Q: What is the target, and where does the binder sit?

A: It is TsaE, a tRNA threonylcarbamoyladenosine biosynthesis protein from a Lentisphaerota bacterium. The site combines loops, a short stretch of strand and an acidic helical patch, and a 68-residue minibinder meets it with two helices.

Q: The target sequence is MDPLPERTVAVSSLQELWALAADLAGHFRRQGGIVALHGELGAGKTALVQGLAAALGVAQPVTSPTFALVLEYPLPDGRRLVHMDLYRLQELEALEAIGFEEYLESNDVIAIEWAERAAGLLPAATLHVDIRLSETAPGTRLISLRPCSG

The starting binder is MIEQIKELIEEAERYLRWLKGNTEDWIKAYEKADGASKANLEEQARAMLKHLIRHIRLFFRKLRRILQ

Here is the predicted structure of the unmutated complex.
């Protein structure tokens, strides 16, 4: 399975963000995996997850699980999209206590917002996505894809 | 054996402490929410219950392993 290339993309609209999400969906549809989303509040992490969910065929509305920590959505192929939001996570033990390891052993597609709060638990194969607001072009996000290739 | 049980108890205590604070904040958000926001918060509460049940299952599975 070919890894995604490392790259940075400037996106200036929701449509462009969802086009990038569709590319990610193509990659994860083949084998599952973890996408770790990093960025400040309002940078577009949830919108990227919504685009990924749409491209994977999730029928339900996707919202950030701010209190739930984890929400699961069935995919048409029998796997799940597992959407995590670690903003409210205080200690890694809370995530471990609800079976984070079991999710990592699955073939699901796992999207984690605020993933830096669980950095020590993420496998080396995690795709890291950094979303930053452009300092010079209002409304534009700079999105860096950092695949973990050994 | 005894150290493994103590560690399991401490893990559970940390999770439940987090859950308590998280639930208190959820209640505050729910009291301020309108109808559409309340429906979303209710969905999240059902997920939180599912995760607590999962934690309880995992806790007893780990305890059984320690006691064997």
């Amino acid at each position: 399975m070919d890894p995604l290339p490392e790259r940075t993309v400037a996106v200036s609209s929701l449509q462009e963000l969802w086009a990038l999400a569709a590319d990610l969906a193509g990659h994860f549809r083949r084998q599952g995996g973890i996408v770790a989303l990093h960025g400040e509040l309002g940078a577009g992490k949830t919108a990227l997850v919504q685009g990924l969910a749409a491209a994977l065929g999730v029928a339900q509305p996707v919202t950030s699980p701010t209190f739930a920590l984890v929400l699961e959505y069935p995919l048409p192929d029998g796997r799940r999209l597992v959407h995590m939001d670690l903003y409210r996570l205080q200690e890694l033990e809370a995530l471990e206590a609800i079976g984070f390891e079991e999710y990592l052993e699955s073939n699901d597609v796992i999207a984690i917002e605020w993933a830096e709060r669980a950095a020590g638990l993420l496998p080396a194969a995690t795709l890291h996505v950094d979303i930053r607001l452009s300092e010079t072009a209002p409304g534009t996000r700079l999105i860096s894809l950092r695949p973990c290739s050994g | 054996m005894i150290e493994q049980i103590k560690e399991l108890i401490e893990e559970a205590e940390r999770y439940l402490r987090w859950l308590k604070g998280n639930t208190e904040d959820w209640i505050k958000a729910y009291e301020k929410a309108d109808g559409a926001s309340k429906a979303n918060l209710e969905e999240q509460a059902r997920a939180m219950l599912k995760h607590l049940i999962r934690h309880i299952r995992l806790f007893f599975r780990k305890l059984r392993r320690i006691l064997q």

How much of what follows is measured?

A: None: structures and outcomes alike are predictions, and real binding may differ.

Q: Does tryptophan in place of the binder's Gln44 improve binding, or is it a liability?

A: It's a predicted liability. Gln44, on the second helix, hydrogen-bonds to the target backbone at Thr66, Phe67 and Ala68. Tryptophan packs against that loop but bonds to the Pro65 backbone instead, and the binder's Asn40 loses its hydrogen bond to the target's Thr63. The bulky ring seems a poor substitute for those polar links.

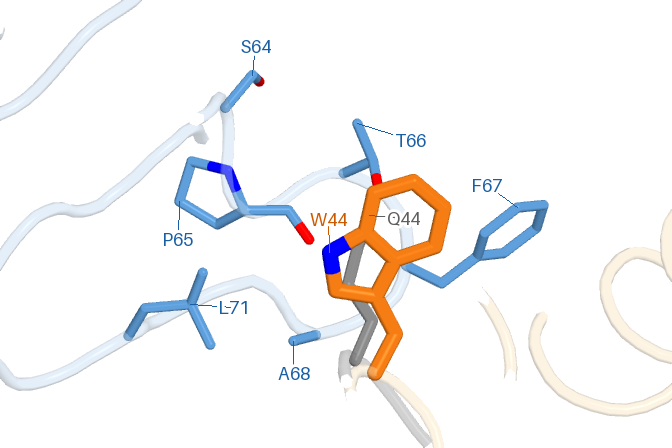
Tryptophan in place of Gln44 near target residues Ser64 to Ala68, with the old side chain gray, the new one orange and the target's residues blue. Each close-up shows one of several predicted models, with close polar atoms joined by dashes; the text follows the consensus of the predictions, so the two can differ.

Q: Would the variant with leucine in place of Trp26 be preferred over the current lead, the best design so far?

A: No; neither is predicted to bind better. Both side chains reach from the first helix to pack on the target's Phe67, so a smaller hydrophobic group apparently serves as well as tryptophan.

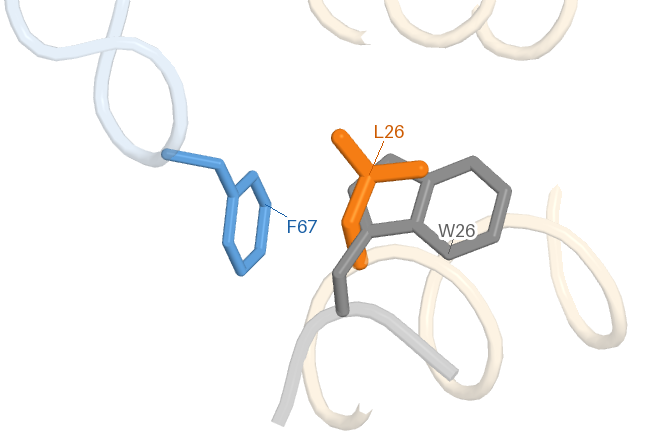
Leucine in place of Trp26, beside the target's Phe67.

Q: Would glycine in place of Arg14 hurt how the binder sticks?

A: No, likely no real effect. Arg14, on the first helix, forms salt bridges with the target's Glu91 and Glu93, which glycine hardly reaches. Those pairings may be worth little, or new packing by the binder's Glu11 and Asn22 may compensate.

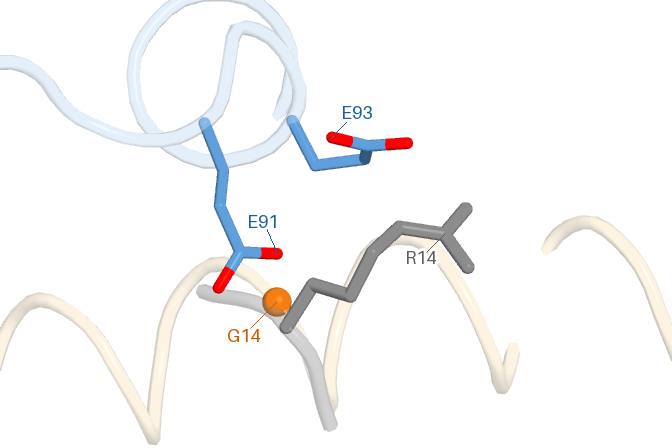
Glycine in place of Arg14, with the target's Glu91 and Glu93.

Q: Is methionine in place of Leu41 a gain or a liability?

A: Neither; it's predicted to be neutral. Both pack on the target's Phe67 from the second helix, and either greasy side chain seems to suit that ring. The binder's Gln44 rearranges its loop contacts, with no evident net cost.

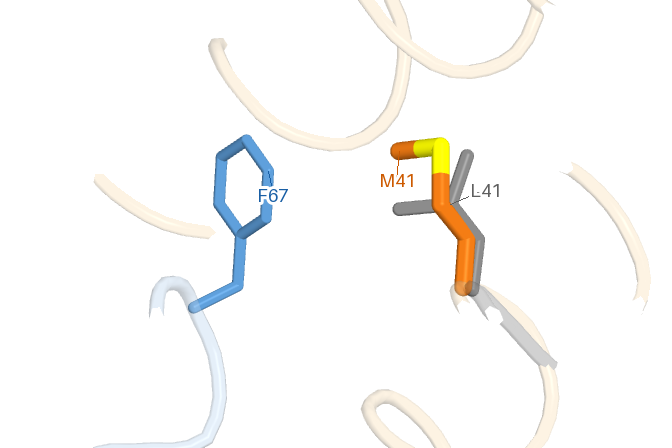
Methionine in place of Leu41, next to the target's Phe67.

Q: Would methionine in place of Arg14 be preferred over the current lead?

A: No; the two are expected to bind about equally. Methionine lies against the target's Glu91 and Glu93 without forming salt bridges. Together with the glycine variant, this suggests the positive charge is dispensable.

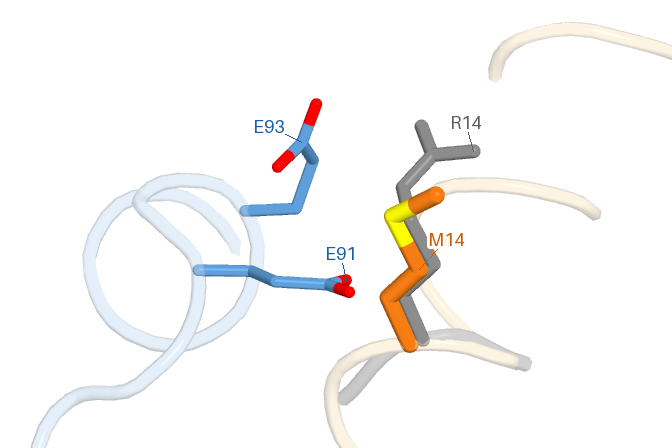
Methionine in place of Arg14, alongside the target's Glu91 and Glu93.

Q: Would tyrosine in place of Trp26 hurt binding?

A: No, it should help, actually, and this variant becomes the current lead. Tyrosine packs on the target's Phe67 as tryptophan does, while the binder's Gln44 stops packing on that residue. The smaller aromatic ring may fit more comfortably, but the contacts don't explain the gain.

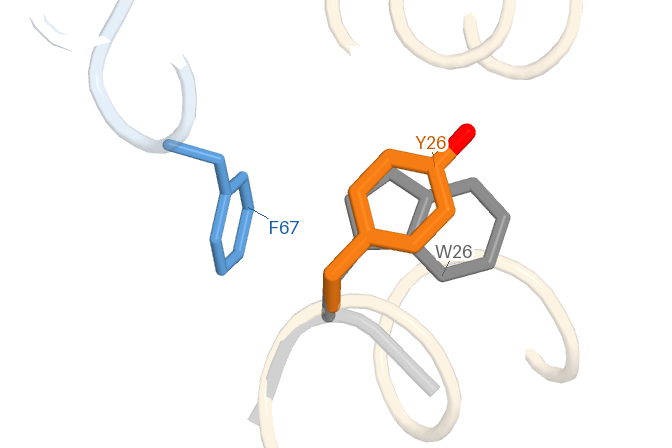
Tyrosine in place of Trp26, beside the target's Phe67.

Q: With Tyr26 carried forward, does proline in place of Ala29 help or hinder?

A: It's predicted to hinder. Ala29 packs on the target's Phe67, whereas proline only grazes it, and the binder's Trp18 loses contact with the target's Gln90. Proline lacks the backbone NH that a helix relies on, so it may distort this part of the first helix.

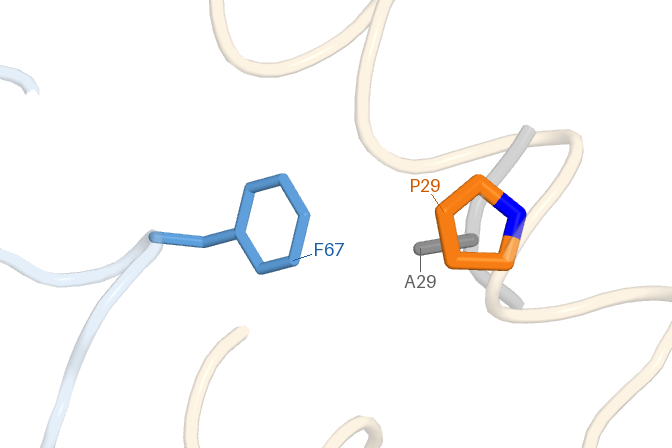
Proline in place of Ala29, with the target's Phe67.

Q: Would the variant with asparagine in place of Tyr26 engage the target better?

A: No, the current lead is predicted to bind better. Asparagine still touches the target's Phe67, but a small polar amide probably covers the ring less well than tyrosine, tryptophan or leucine. The binder's Asn22 also loses its hydrogen bond to the Phe67 backbone.

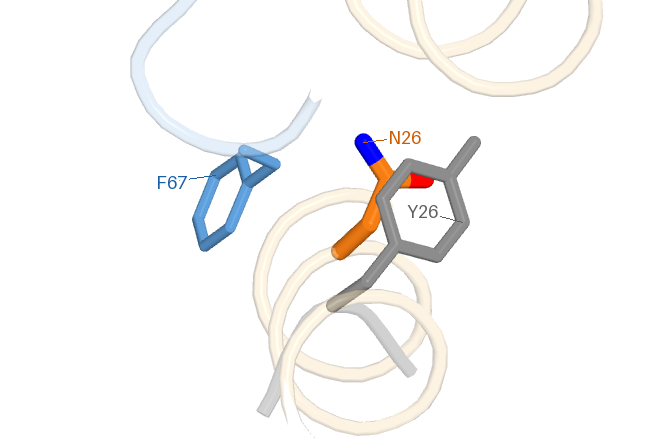
Asparagine in place of Tyr26, near the target's Phe67.

Q: Would tryptophan in place of Asn22 weaken the binder's hold?

A: Yes, it's predicted to hurt. From the first helix, Asn22 hydrogen-bonds to the target's Arg88 and Phe67 backbone. Tryptophan keeps the backbone bond and packs on Phe67, but gives up Arg88, and the binder's Asn40 lets go of the target's Thr63. A compact amide seems better suited to bridging these loops.

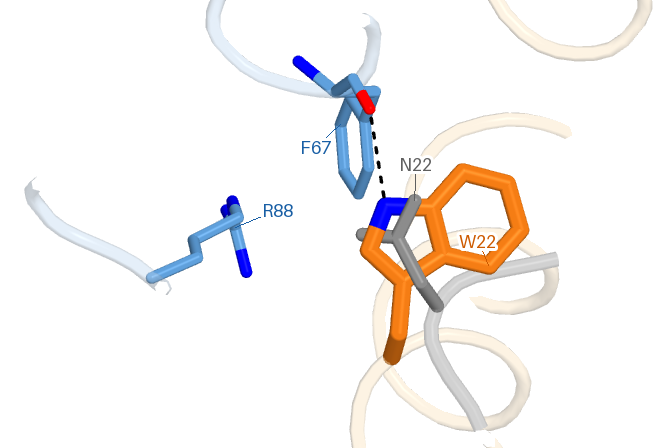
Tryptophan in place of Asn22, with the target's Phe67 and Arg88.

Q: Does lysine in place of Arg54 improve binding, or is it a liability?

A: Neither; the swap is neutral in the predictions. Lysine, on the second helix, keeps arginine's salt bridge to the target's Glu102, along with its packing and backbone hydrogen bond at Ile98. It drops the contacts with Gly99 and Tyr103, which appear to matter little.

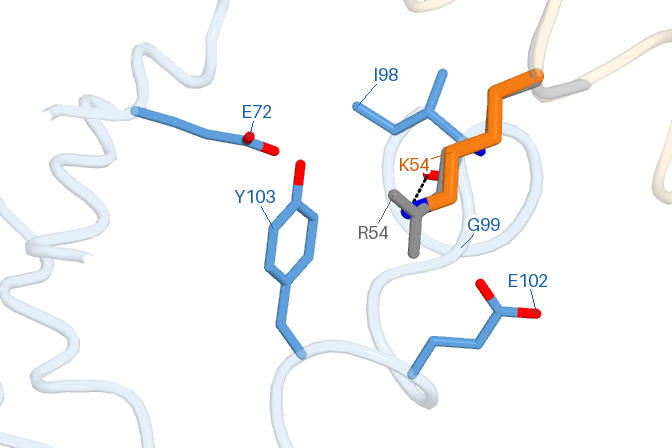
Lysine in place of Arg54, among the target's Glu72, Ile98, Gly99, Glu102 and Tyr103.

Q: Would valine in place of Gln44 be favored over the current lead?

A: No, the current lead is predicted to bind far better. Valine packs on the target's Phe67 and Ala68, but its short, nonpolar side chain cannot hydrogen-bond to the loop backbone, probably leaving polar groups there without partners. The link from the binder's Asn40 to the target's Thr63 goes too.

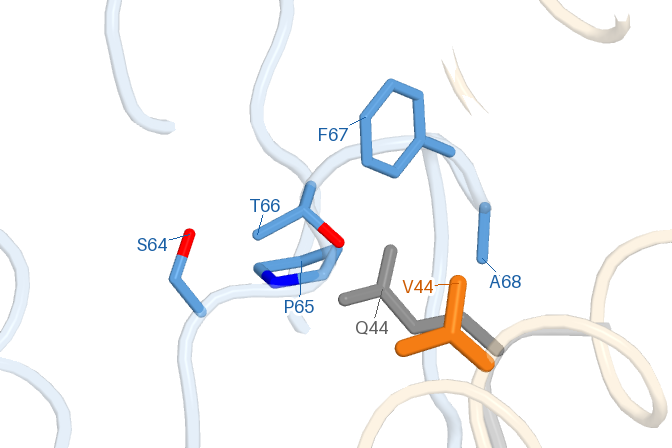
Valine in place of Gln44, by the target loop from Ser64 to Ala68.

Q: Would asparagine in place of Arg61 hurt binding?

A: No, little change is expected. Arg61, late in the second helix, forms a salt bridge with the target's Glu102, while asparagine makes no lasting contact. An ion pair at the rim may add little because water competes for both charges.

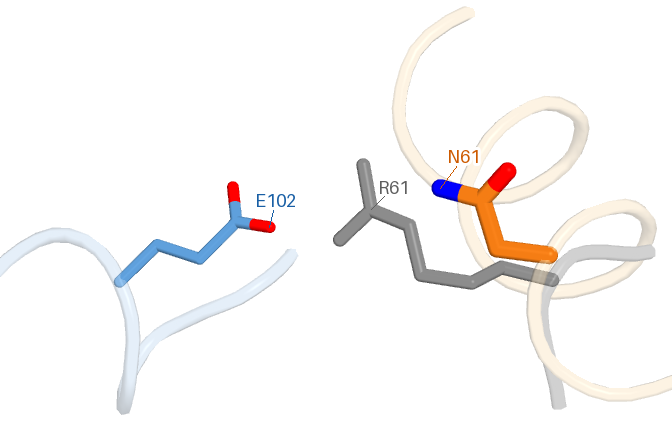
Asparagine in place of Arg61, with the target's Glu102.

Q: And is lysine in place of Arg61 an improvement or a liability?

A: Neither; it's modelled as neutral. Lysine keeps the charge but has no stable contact with the target's Glu102, another sign that this salt bridge is optional.

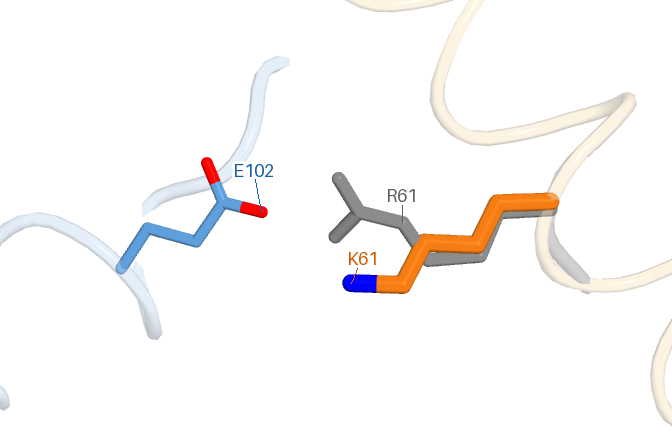
Lysine in place of Arg61, with the target's Glu102.

Q: Would the variant with leucine in place of Gln44 be preferred?

A: No, the current lead has the better predicted binding. Leucine packs on the target's Ala68 and Leu71 but forfeits the backbone hydrogen bonds, and the binder's Asn40 again loses the target's Thr63. The setback is smaller than with valine, perhaps because leucine's longer reach recovers some packing.

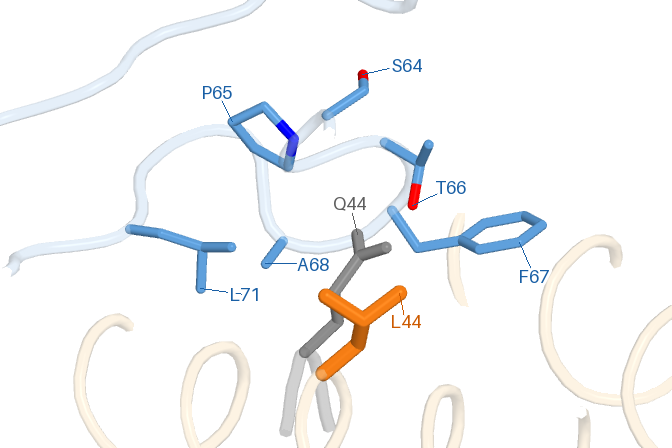
Leucine in place of Gln44, near the target's Ser64 to Ala68 and Leu71.

Q: Would valine in place of Ala47 hurt how the binder sticks?

A: No, it should help, and this variant becomes the current lead. Ala47, on the second helix, only brushes the target's Ala68, Val70 and Leu71. Valine packs on Ala68 and Leu71, plausibly filling a hydrophobic gap. Contacts shift elsewhere too: the binder's His51 loses its hydrogen bond to the target's Val70 backbone and gains packing on Ala97.

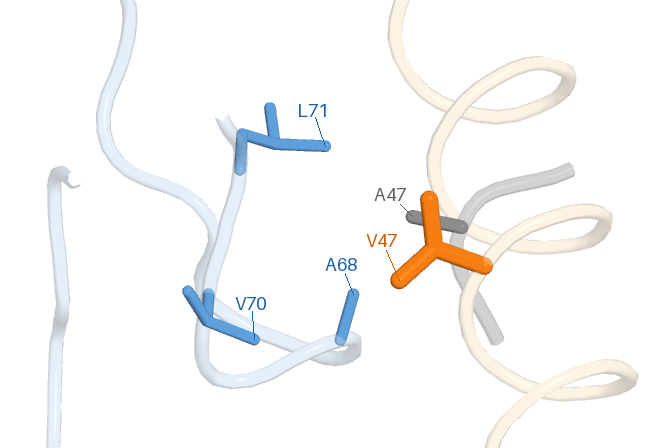
Valine in place of Ala47, with the target's Ala68, Val70 and Leu71.

Q: With Tyr26 and Val47 retained, does glutamate in place of Gln44 improve binding or impair it?

A: Neither; it's predicted to be neutral, so Gln44 stays. Glutamate has nearly the same shape and keeps the hydrogen bonds to the target backbone at Thr66, Phe67 and Ala68. That suggests the position needs a well-placed hydrogen-bond acceptor, charged or not.

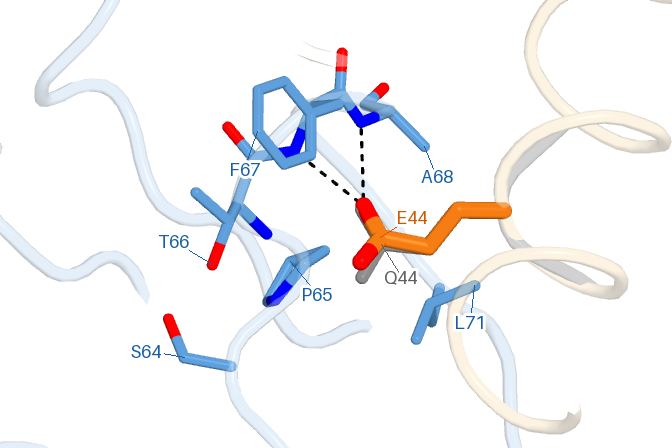
Glutamate in place of Gln44, near the target's Ser64 to Ala68 and Leu71.

Q: Which design comes out best overall?

A: The one with tyrosine in place of Trp26 and valine in place of Ala47. It is predicted to bind far better than the start, and its interface is modelled with confidence.

Its sequence is MIEQIKELIEEAERYLRWLKGNTEDYIKAYEKADGASKANLEEQARVMLKHLIRHIRLFFRKLRRILQ

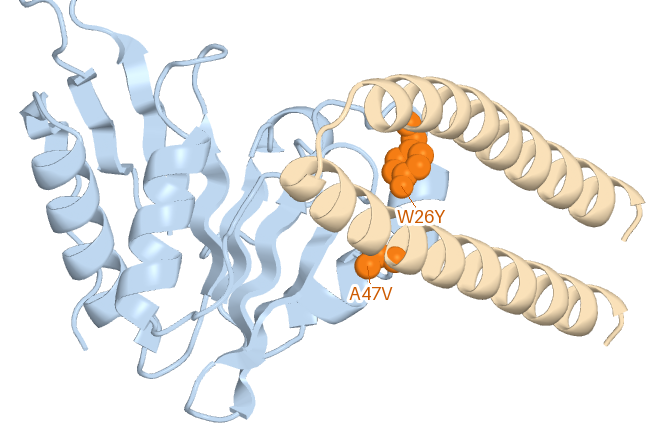
The final complex, with the target pale blue, the binder pale orange and the changed side chains, Tyr26 and Val47, as orange spheres.

Q: What does this target want from a binder?

A: The predictions favor hydrogen bonds to the loop around the target's Phe67, surrounded by snug packing. Binder position 44 does best with glutamine or glutamate, and asparagine at 22 links that loop to the target's Arg88. Around the Phe67 ring, the favored residues are tyrosine at 26, alanine at 29 and leucine or methionine at 41. Valine at 47 adds packing on the target's Ala68 and Leu71.

The binder's Tyr15, Trp18, Met48 and His51 also pack on the target, though no swap tests them. Lysine can replace arginine at 54, and the salt bridges from 14 and 61 each look dispensable. The predictions argue against hydrophobic replacements at 44, especially valine, and against tryptophan at 22, asparagine at 26 and proline at 29.